Substitutions in a minibinder against an Acidiferrobacteraceae Nudix hydrolase domain

A phenylalanine on a strand of the target, a Nudix hydrolase domain-containing protein from an Acidiferrobacteraceae bacterium, lay between a hydrophobic patch and a pair of acidic residues. A 93-residue minibinder covered this site with two helices. Every structure and binding effect described here was computed, not measured.

Target sequence: MPTPTKIAVVVILESPGYWLMLKRSHPPNQGLYTPVGGKIENGESPHAAAIREVQEEAGLQIEVAHYCGLLVDSSPTDYNWICFVYRASVDYFAPPDCNEGTLTWVPIESLATLPTPVTDPYLYPRVLSGQPFFLNALYSKENDLIELTEEISDTRLFPE

Starting binder: GAEDLTPEEIEEEIEEYLINYNALVAFLDRQPDLDLKLAALFIGYLAEIFVYLDDLGEAGREVRERHVEKVRERARARGVDFEALYERARRER

The predicted pose of the binder on its target:
């Protein structure tokens, strides 16, 4: 019996020239860099979850996060996600300790060298350009990426 | 399936589905001008949640029945055929 699709948010916090990234200390994605974020909670819109996750993980209170696009992960396993991608411009602050891992301000030009989830190299350029996106990722039962499409433009990004 | 779940486990599953349902409705309500293709995608996700509720037996079906007209209204407002999406999700289950 398939599990329900899980809904999460990520929030890209940007100061001039930098993104705040979390090097994750625990599964899933242990050792990979992600923006701050997490699963929605009861009674919460995705925008409310974005605000809450920034406060919980980065210690920062923001009032608005700007919706950038959508990443959908589909698989024959229980790995099925809808992820709302948000962006917020903030002033630099020294990253606090975070229970989920280590927060680091990463230069934007260095993002391509970070170990990230397999979809993020396709996602980050679209966030940077400001181009709305809907990325649809299909995985095998071994969790290998089979296909990645951009649904607004009907473009297959992987395999090319 | 549902026959492997206790009544308490069924209620917990319903609560998880409702978290996703409420989040998708709230997002959709903040996006009155969604492109038709995207609107159909989100209404389709709502339809899939109703299929998952149906899989939980009568308790899940009762929850769907309490909520389904609200989704129909949102689909109509956007020119999306909810019934077609729901029937497709049921057949592909």

Each mutant was made from the best design at that point, called the parent. Substitutions always refer to the binder, and target residues are marked as such.

The first mutant, L41Q, replaced a second-helix leucine that lay against target F134. In the modelled complex it bound more favorably than the starting design, and it became the parent. Glutamine kept the F134 contact, so the contacts did not explain the gain, although an amide may have suited a partly exposed position.

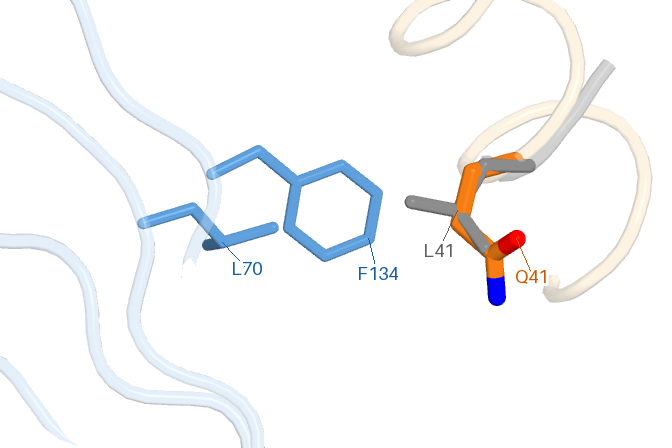
L41Q beside target L70 and F134, with the old side chain gray, the new one orange and target residues blue. In every panel, a dashed line is a polar contact in that particular model; the discussion ignores those that don't recur across predictions.

A26R/L38D/L56F changed residues that touched target S45, F134 and M1, respectively. The predicted effect on affinity was strongly detrimental, and the parent was kept. The binder could not be placed reliably. A carboxylate beside the F134 ring was a plausible cause, but the two bulkier replacements could also have interfered.

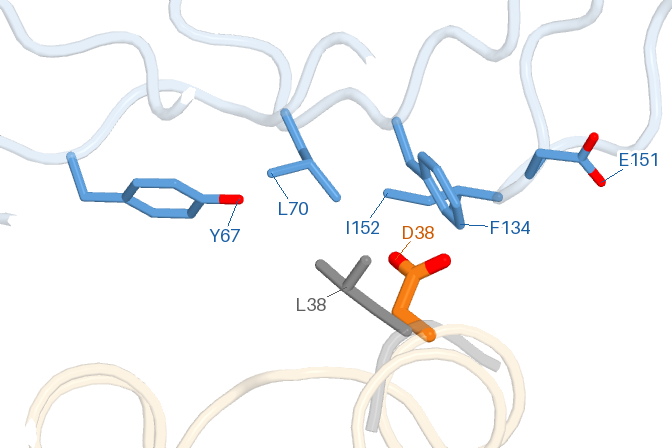
L38D laid onto the parent's pose, near target Y67, L70, F134, E151 and I152.

In E13Y/Q31H/Y45Q, E13 had no lasting target contact, Q31 grazed target Y67, and Y45 rested on target I82. Computed engagement of the target intensified, and all three substitutions were carried forward. Y13 lay against target M1 and P4, H31 met Y67, and Q45 still reached I82, while binder L38 picked up target L70. The new rings probably added useful packing, though no substitution was tested alone.

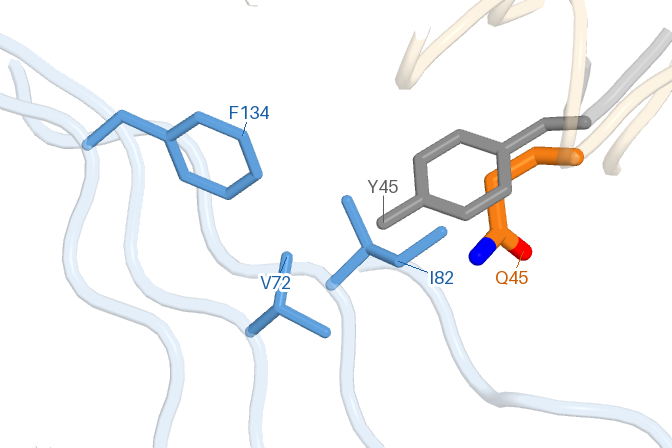
Y45Q with target V72, I82 and F134.

K37E reversed the charge of a second-helix lysine that hydrogen-bonded to the backbone of target E151 and formed a salt bridge with target D154. The mutant was predicted to bind far less favorably than the parent and was dropped. No dependable pose emerged. Glutamate could not donate that hydrogen bond and was probably repelled by the acidic pair.

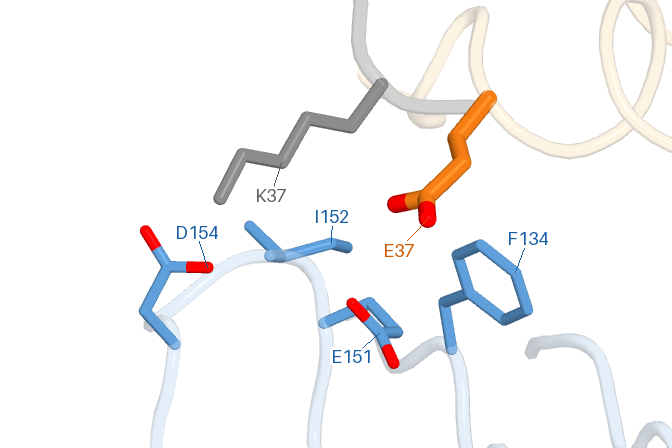
K37E laid onto the parent's pose, near target F134, E151, I152 and D154.

Q41L restored the original leucine where glutamine lay on target F134. The expected effect on affinity was sharply negative, so Q41 stayed. Leucine still touched F134, and the only contact lost was a distant one, between binder D55 and target M1. The result agreed with the first mutant in favoring glutamine in these surroundings, without showing why.

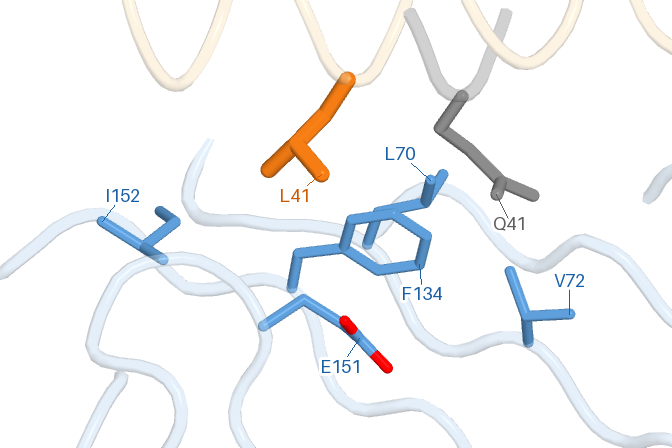
Q41L among target L70, V72, F134, E151 and I152.

F27W/R30K/D35L altered F27, which sat among target P46, Y67 and F84, along with R30, which lay on target H47, and D35, a loop residue that brushed target I152. Predicted engagement waned greatly, and the mutant was discarded. Its position on the target was uncertain. Tryptophan may have been too large for the F27 site, but the other changes could not be cleared.

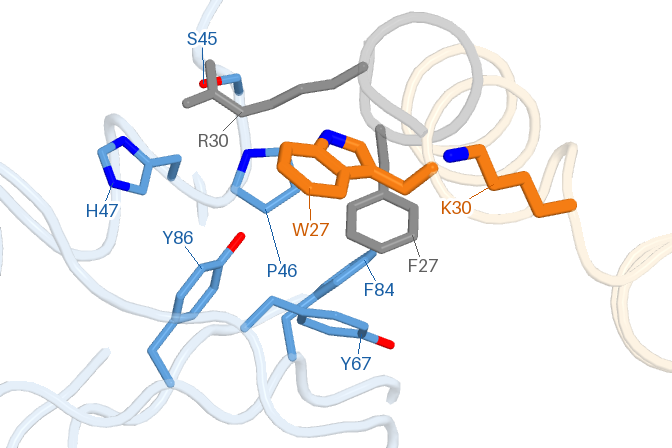
F27W and R30K near target S45, P46, H47, Y67, F84 and Y86.

K37R put another basic side chain in place of the lysine that bound target D154 and the E151 backbone. In the model it bound much less favorably than the parent, which was retained. Again there was no reliable pose. Together with K37E, this suggested that positive charge was not enough, and that the site suited lysine's compact ammonium group better than a broad, flat guanidinium.

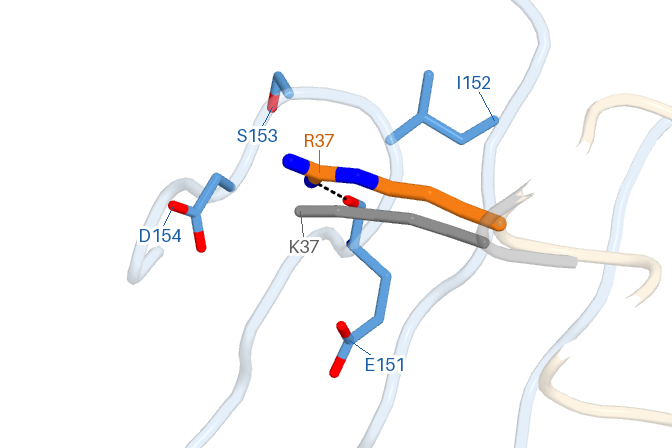
K37R beside target E151, I152, S153 and D154.

Y13I/F27I/Y52W replaced three aromatic residues: Y13 on target M1 and P4, F27 on target P46, Y67 and F84, and Y52 on target P2. The computed effect on affinity was severely detrimental, and none was kept. The binder shifted, bringing I27 against target L70, I82, F84 and F134. I13 had no stable contact, while W52 touched target P2 and P4. Despite new first-helix contacts with target I7 and E41, the binder lost those with target S45 and H47, as well as the K37 salt bridge. The smaller residue at 27 may have let it slide out of register.

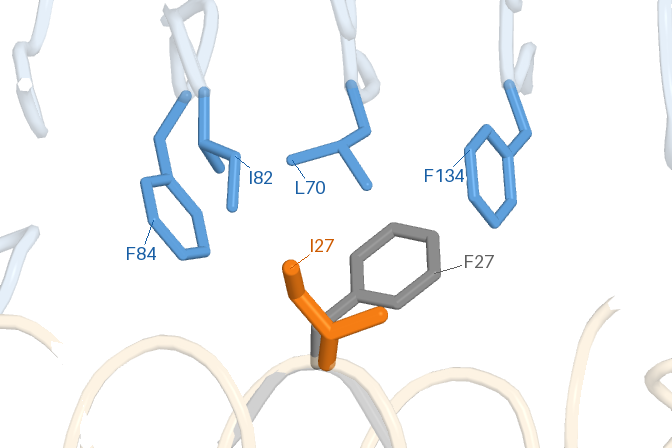
F27I with target L70, I82, F84 and F134, the old binder laid onto the new pose.

In Y17V/R30Y/Y52V, the two tyrosines had touched target P4 and P2, and the arginine target H47. Modelled engagement fell steeply, leaving the parent in place. The complex could not be predicted with confidence. Aromatic rings stack well on proline, and the short valines probably could not cover the target's N-terminus, though R30Y may also have contributed.

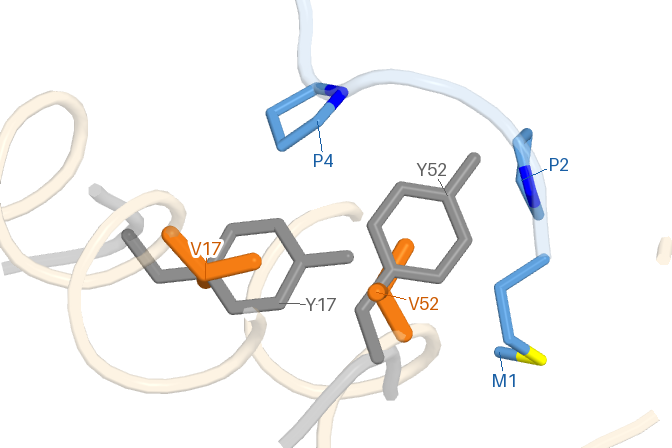
Y17V and Y52V near target M1, P2 and P4.

Y13L/L56V shortened Y13, which covered target M1 and P4, and L56, which also touched M1. This mutant was predicted to bind far less favorably than the parent and was set aside. L13 kept only P4, and V56 made no persistent contact. Both had let go of the methionine, which suggested that reach mattered here as well as hydrophobicity.

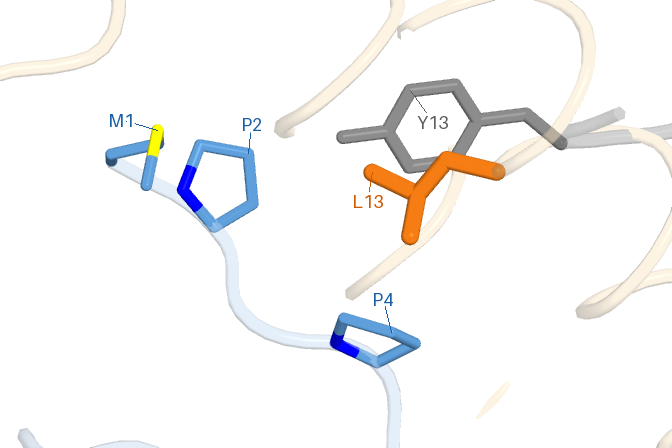
Y13L with target M1, P2 and P4.

A2L/F27A/D55E changed A2, which skimmed target M1, D55, which rested on it, and F27, which lay among target P46, Y67 and F84. The predicted effect on affinity was very unfavorable, and the parent stood. No convincing pose was found. Removing the ring from a hydrophobic site was the likeliest cause, although it was not isolated.

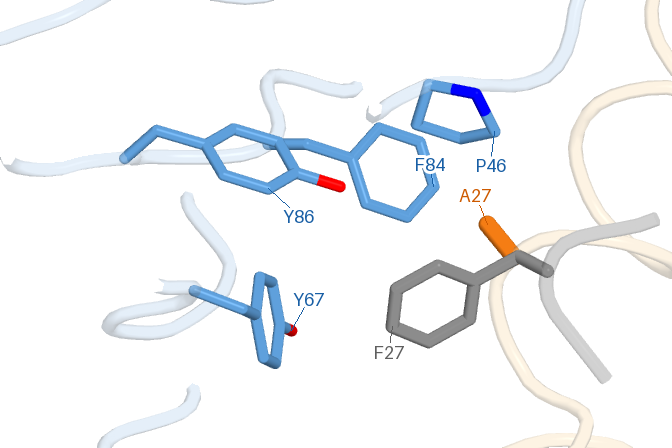
F27A near target P46, Y67, F84 and Y86.

E11A/I19A/N20A trimmed three first-helix residues. E11 had no regular target contact, I19 touched target N42, and N20 lay on target I7 while hydrogen-bonding to the backbone of target T5. Computed engagement weakened greatly, and the mutant was not kept. The binder had no well-defined placement. Lost packing, the lost hydrogen bond or a change in the helix itself could each have been responsible.

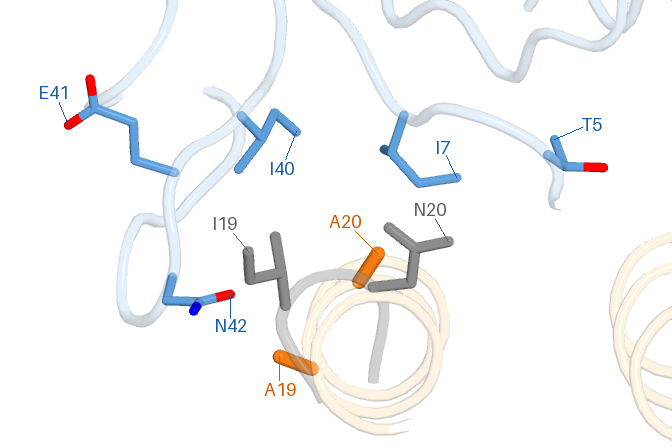
N20A and I19A near target T5, I7, I40, E41 and N42.

N20A/L38Q removed the same hydrogen bond to target T5 and replaced the leucine on target L70 and F134. In the predicted complex it bound far more favorably than the parent, and it became the new parent. A20 still touched target I7, and Q38 met target I152. Binder Y13 gained target T3 and Q45 moved from target I82 to F134, while L24 and Y52 lost target I7 and P2. The interface seemed to have resettled, and neither substitution could be credited alone. The hydrogen bond was dispensable here, which pointed toward I19A or E11A in the previous mutant.

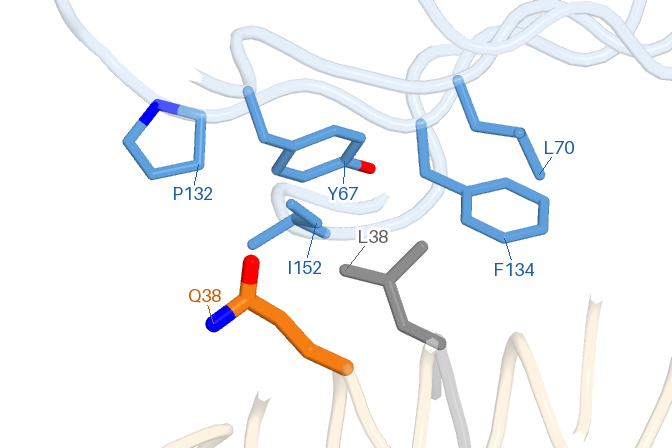
L38Q with target Y67, L70, P132, F134 and I152.

In E16D/Y17F/Y52W, E16 and Y17 both lay on target P4, E16 also formed a salt bridge with target K39, and Y52 grazed target T5. The expected effect on affinity was strongly detrimental, so the parent was unchanged. D16 lost the salt bridge and scarcely reached P4, whereas F17 kept P4 and W52 rested on T5. The shorter acid was the most visible defect, though the aromatic changes may have mattered too.

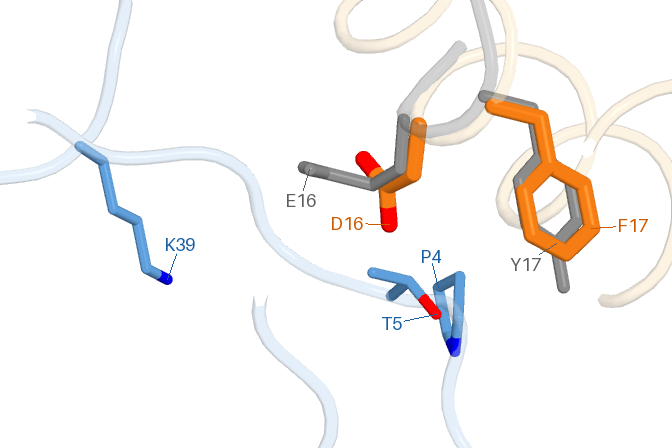
Y17F and E16D beside target P4, T5 and K39.

F27W/L56E enlarged the ring among target P46, Y67 and F84 and put a charge on a residue that now only brushed target M1. Predicted engagement dropped sharply, and the mutant was discarded. No trustworthy pose was obtained. Both mutants carrying W27 had behaved this way, consistent with crowding, though each carried other changes.

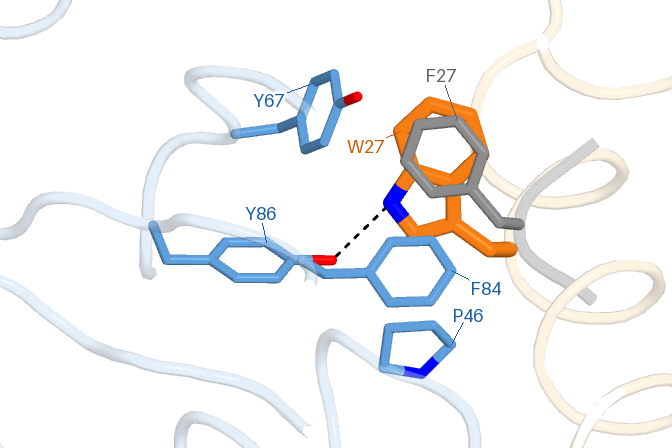
F27W near target P46, Y67, F84 and Y86.

D35S/A40S/Q41L changed two residues without steady target contacts, together with Q41, which by then touched target F134 and E151. It was computed to bind more favorably than the parent and was carried forward. The serines stayed clear of the target, while L41 added target I152. Binder I19 and H31 gained target I40 and Y67, and F42 lost target F84. Q41L alone had fared badly earlier, so its value apparently depended on context. Leucine may have fitted better once position 38 was glutamine, or the serines may have supplied the gain, perhaps by removing an acid near the target's acidic pair.

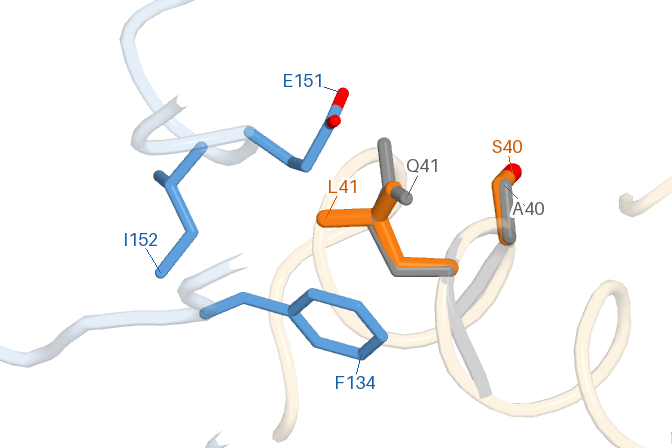
Q41L and A40S with target F134, E151 and I152.

Q38V replaced the glutamine lying on target I152. The predicted effect on affinity was heavily detrimental, and Q38 was retained. The binder could not be positioned with confidence. Since leucine and glutamine had both supported a complex, valine was probably too short, or its β-branching too awkward for the helix.

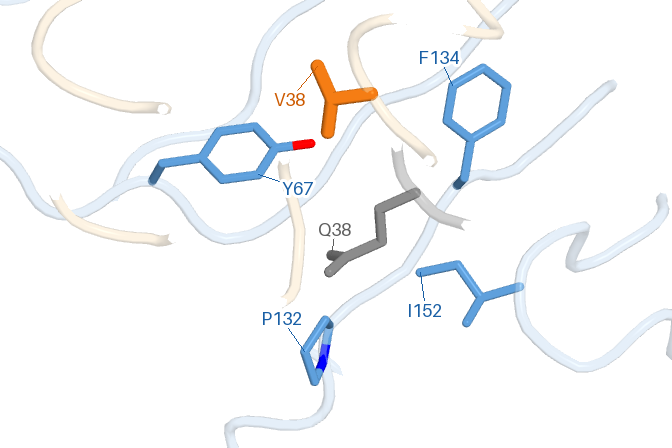
Q38V laid onto the parent's pose, near target Y67, P132, F134 and I152.

The best design was the D35S/A40S/Q41L mutant, which differed from the start by E13Y/N20A/Q31H/D35S/L38Q/A40S/Y45Q. It was predicted to bind far more favorably than the starting binder, with a confidently modelled interface.

Final binder: GAEDLTPEEIEEYIEEYLIAYNALVAFLDRHPDLSLKQASLFIGQLAEIFVYLDDLGEAGREVRERHVEKVRERARARGVDFEALYERARRER

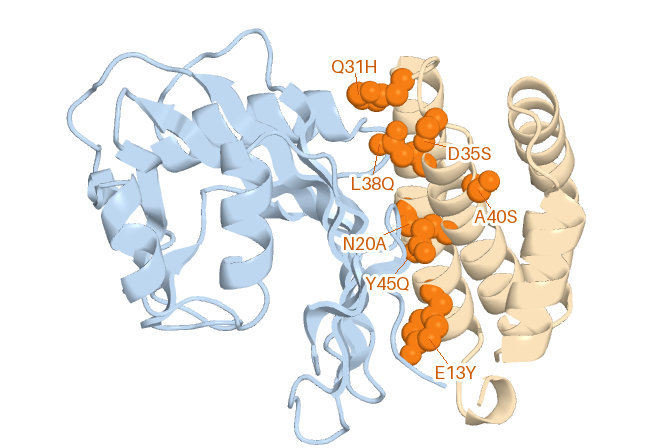
The final complex, with the target pale blue, the binder pale orange and side chains that differ from the start as orange spheres.

Overall, the predictions favored a binder with lysine at 37 facing target D154 and a long, uncharged side chain at 38, glutamine in the best design, against target I152. Binder L41, F42 and Q45 covered target F134, with the choice of leucine or glutamine at 41 depending on context. Evidence from combined substitutions supported phenylalanine at 27 against target Y67 and F84, tyrosines at 13 and 17 and glutamate at 16 over the target's N-terminal stretch, and isoleucine at 19 by target I40 and N42. Alanine sufficed at 20. The clearest things to avoid were glutamate or arginine at 37 and valine at 38. Less certainly, the predictions also disfavored resizing the ring at 27, placing an acid at 38, or shortening the side chains that reached target M1 and P4.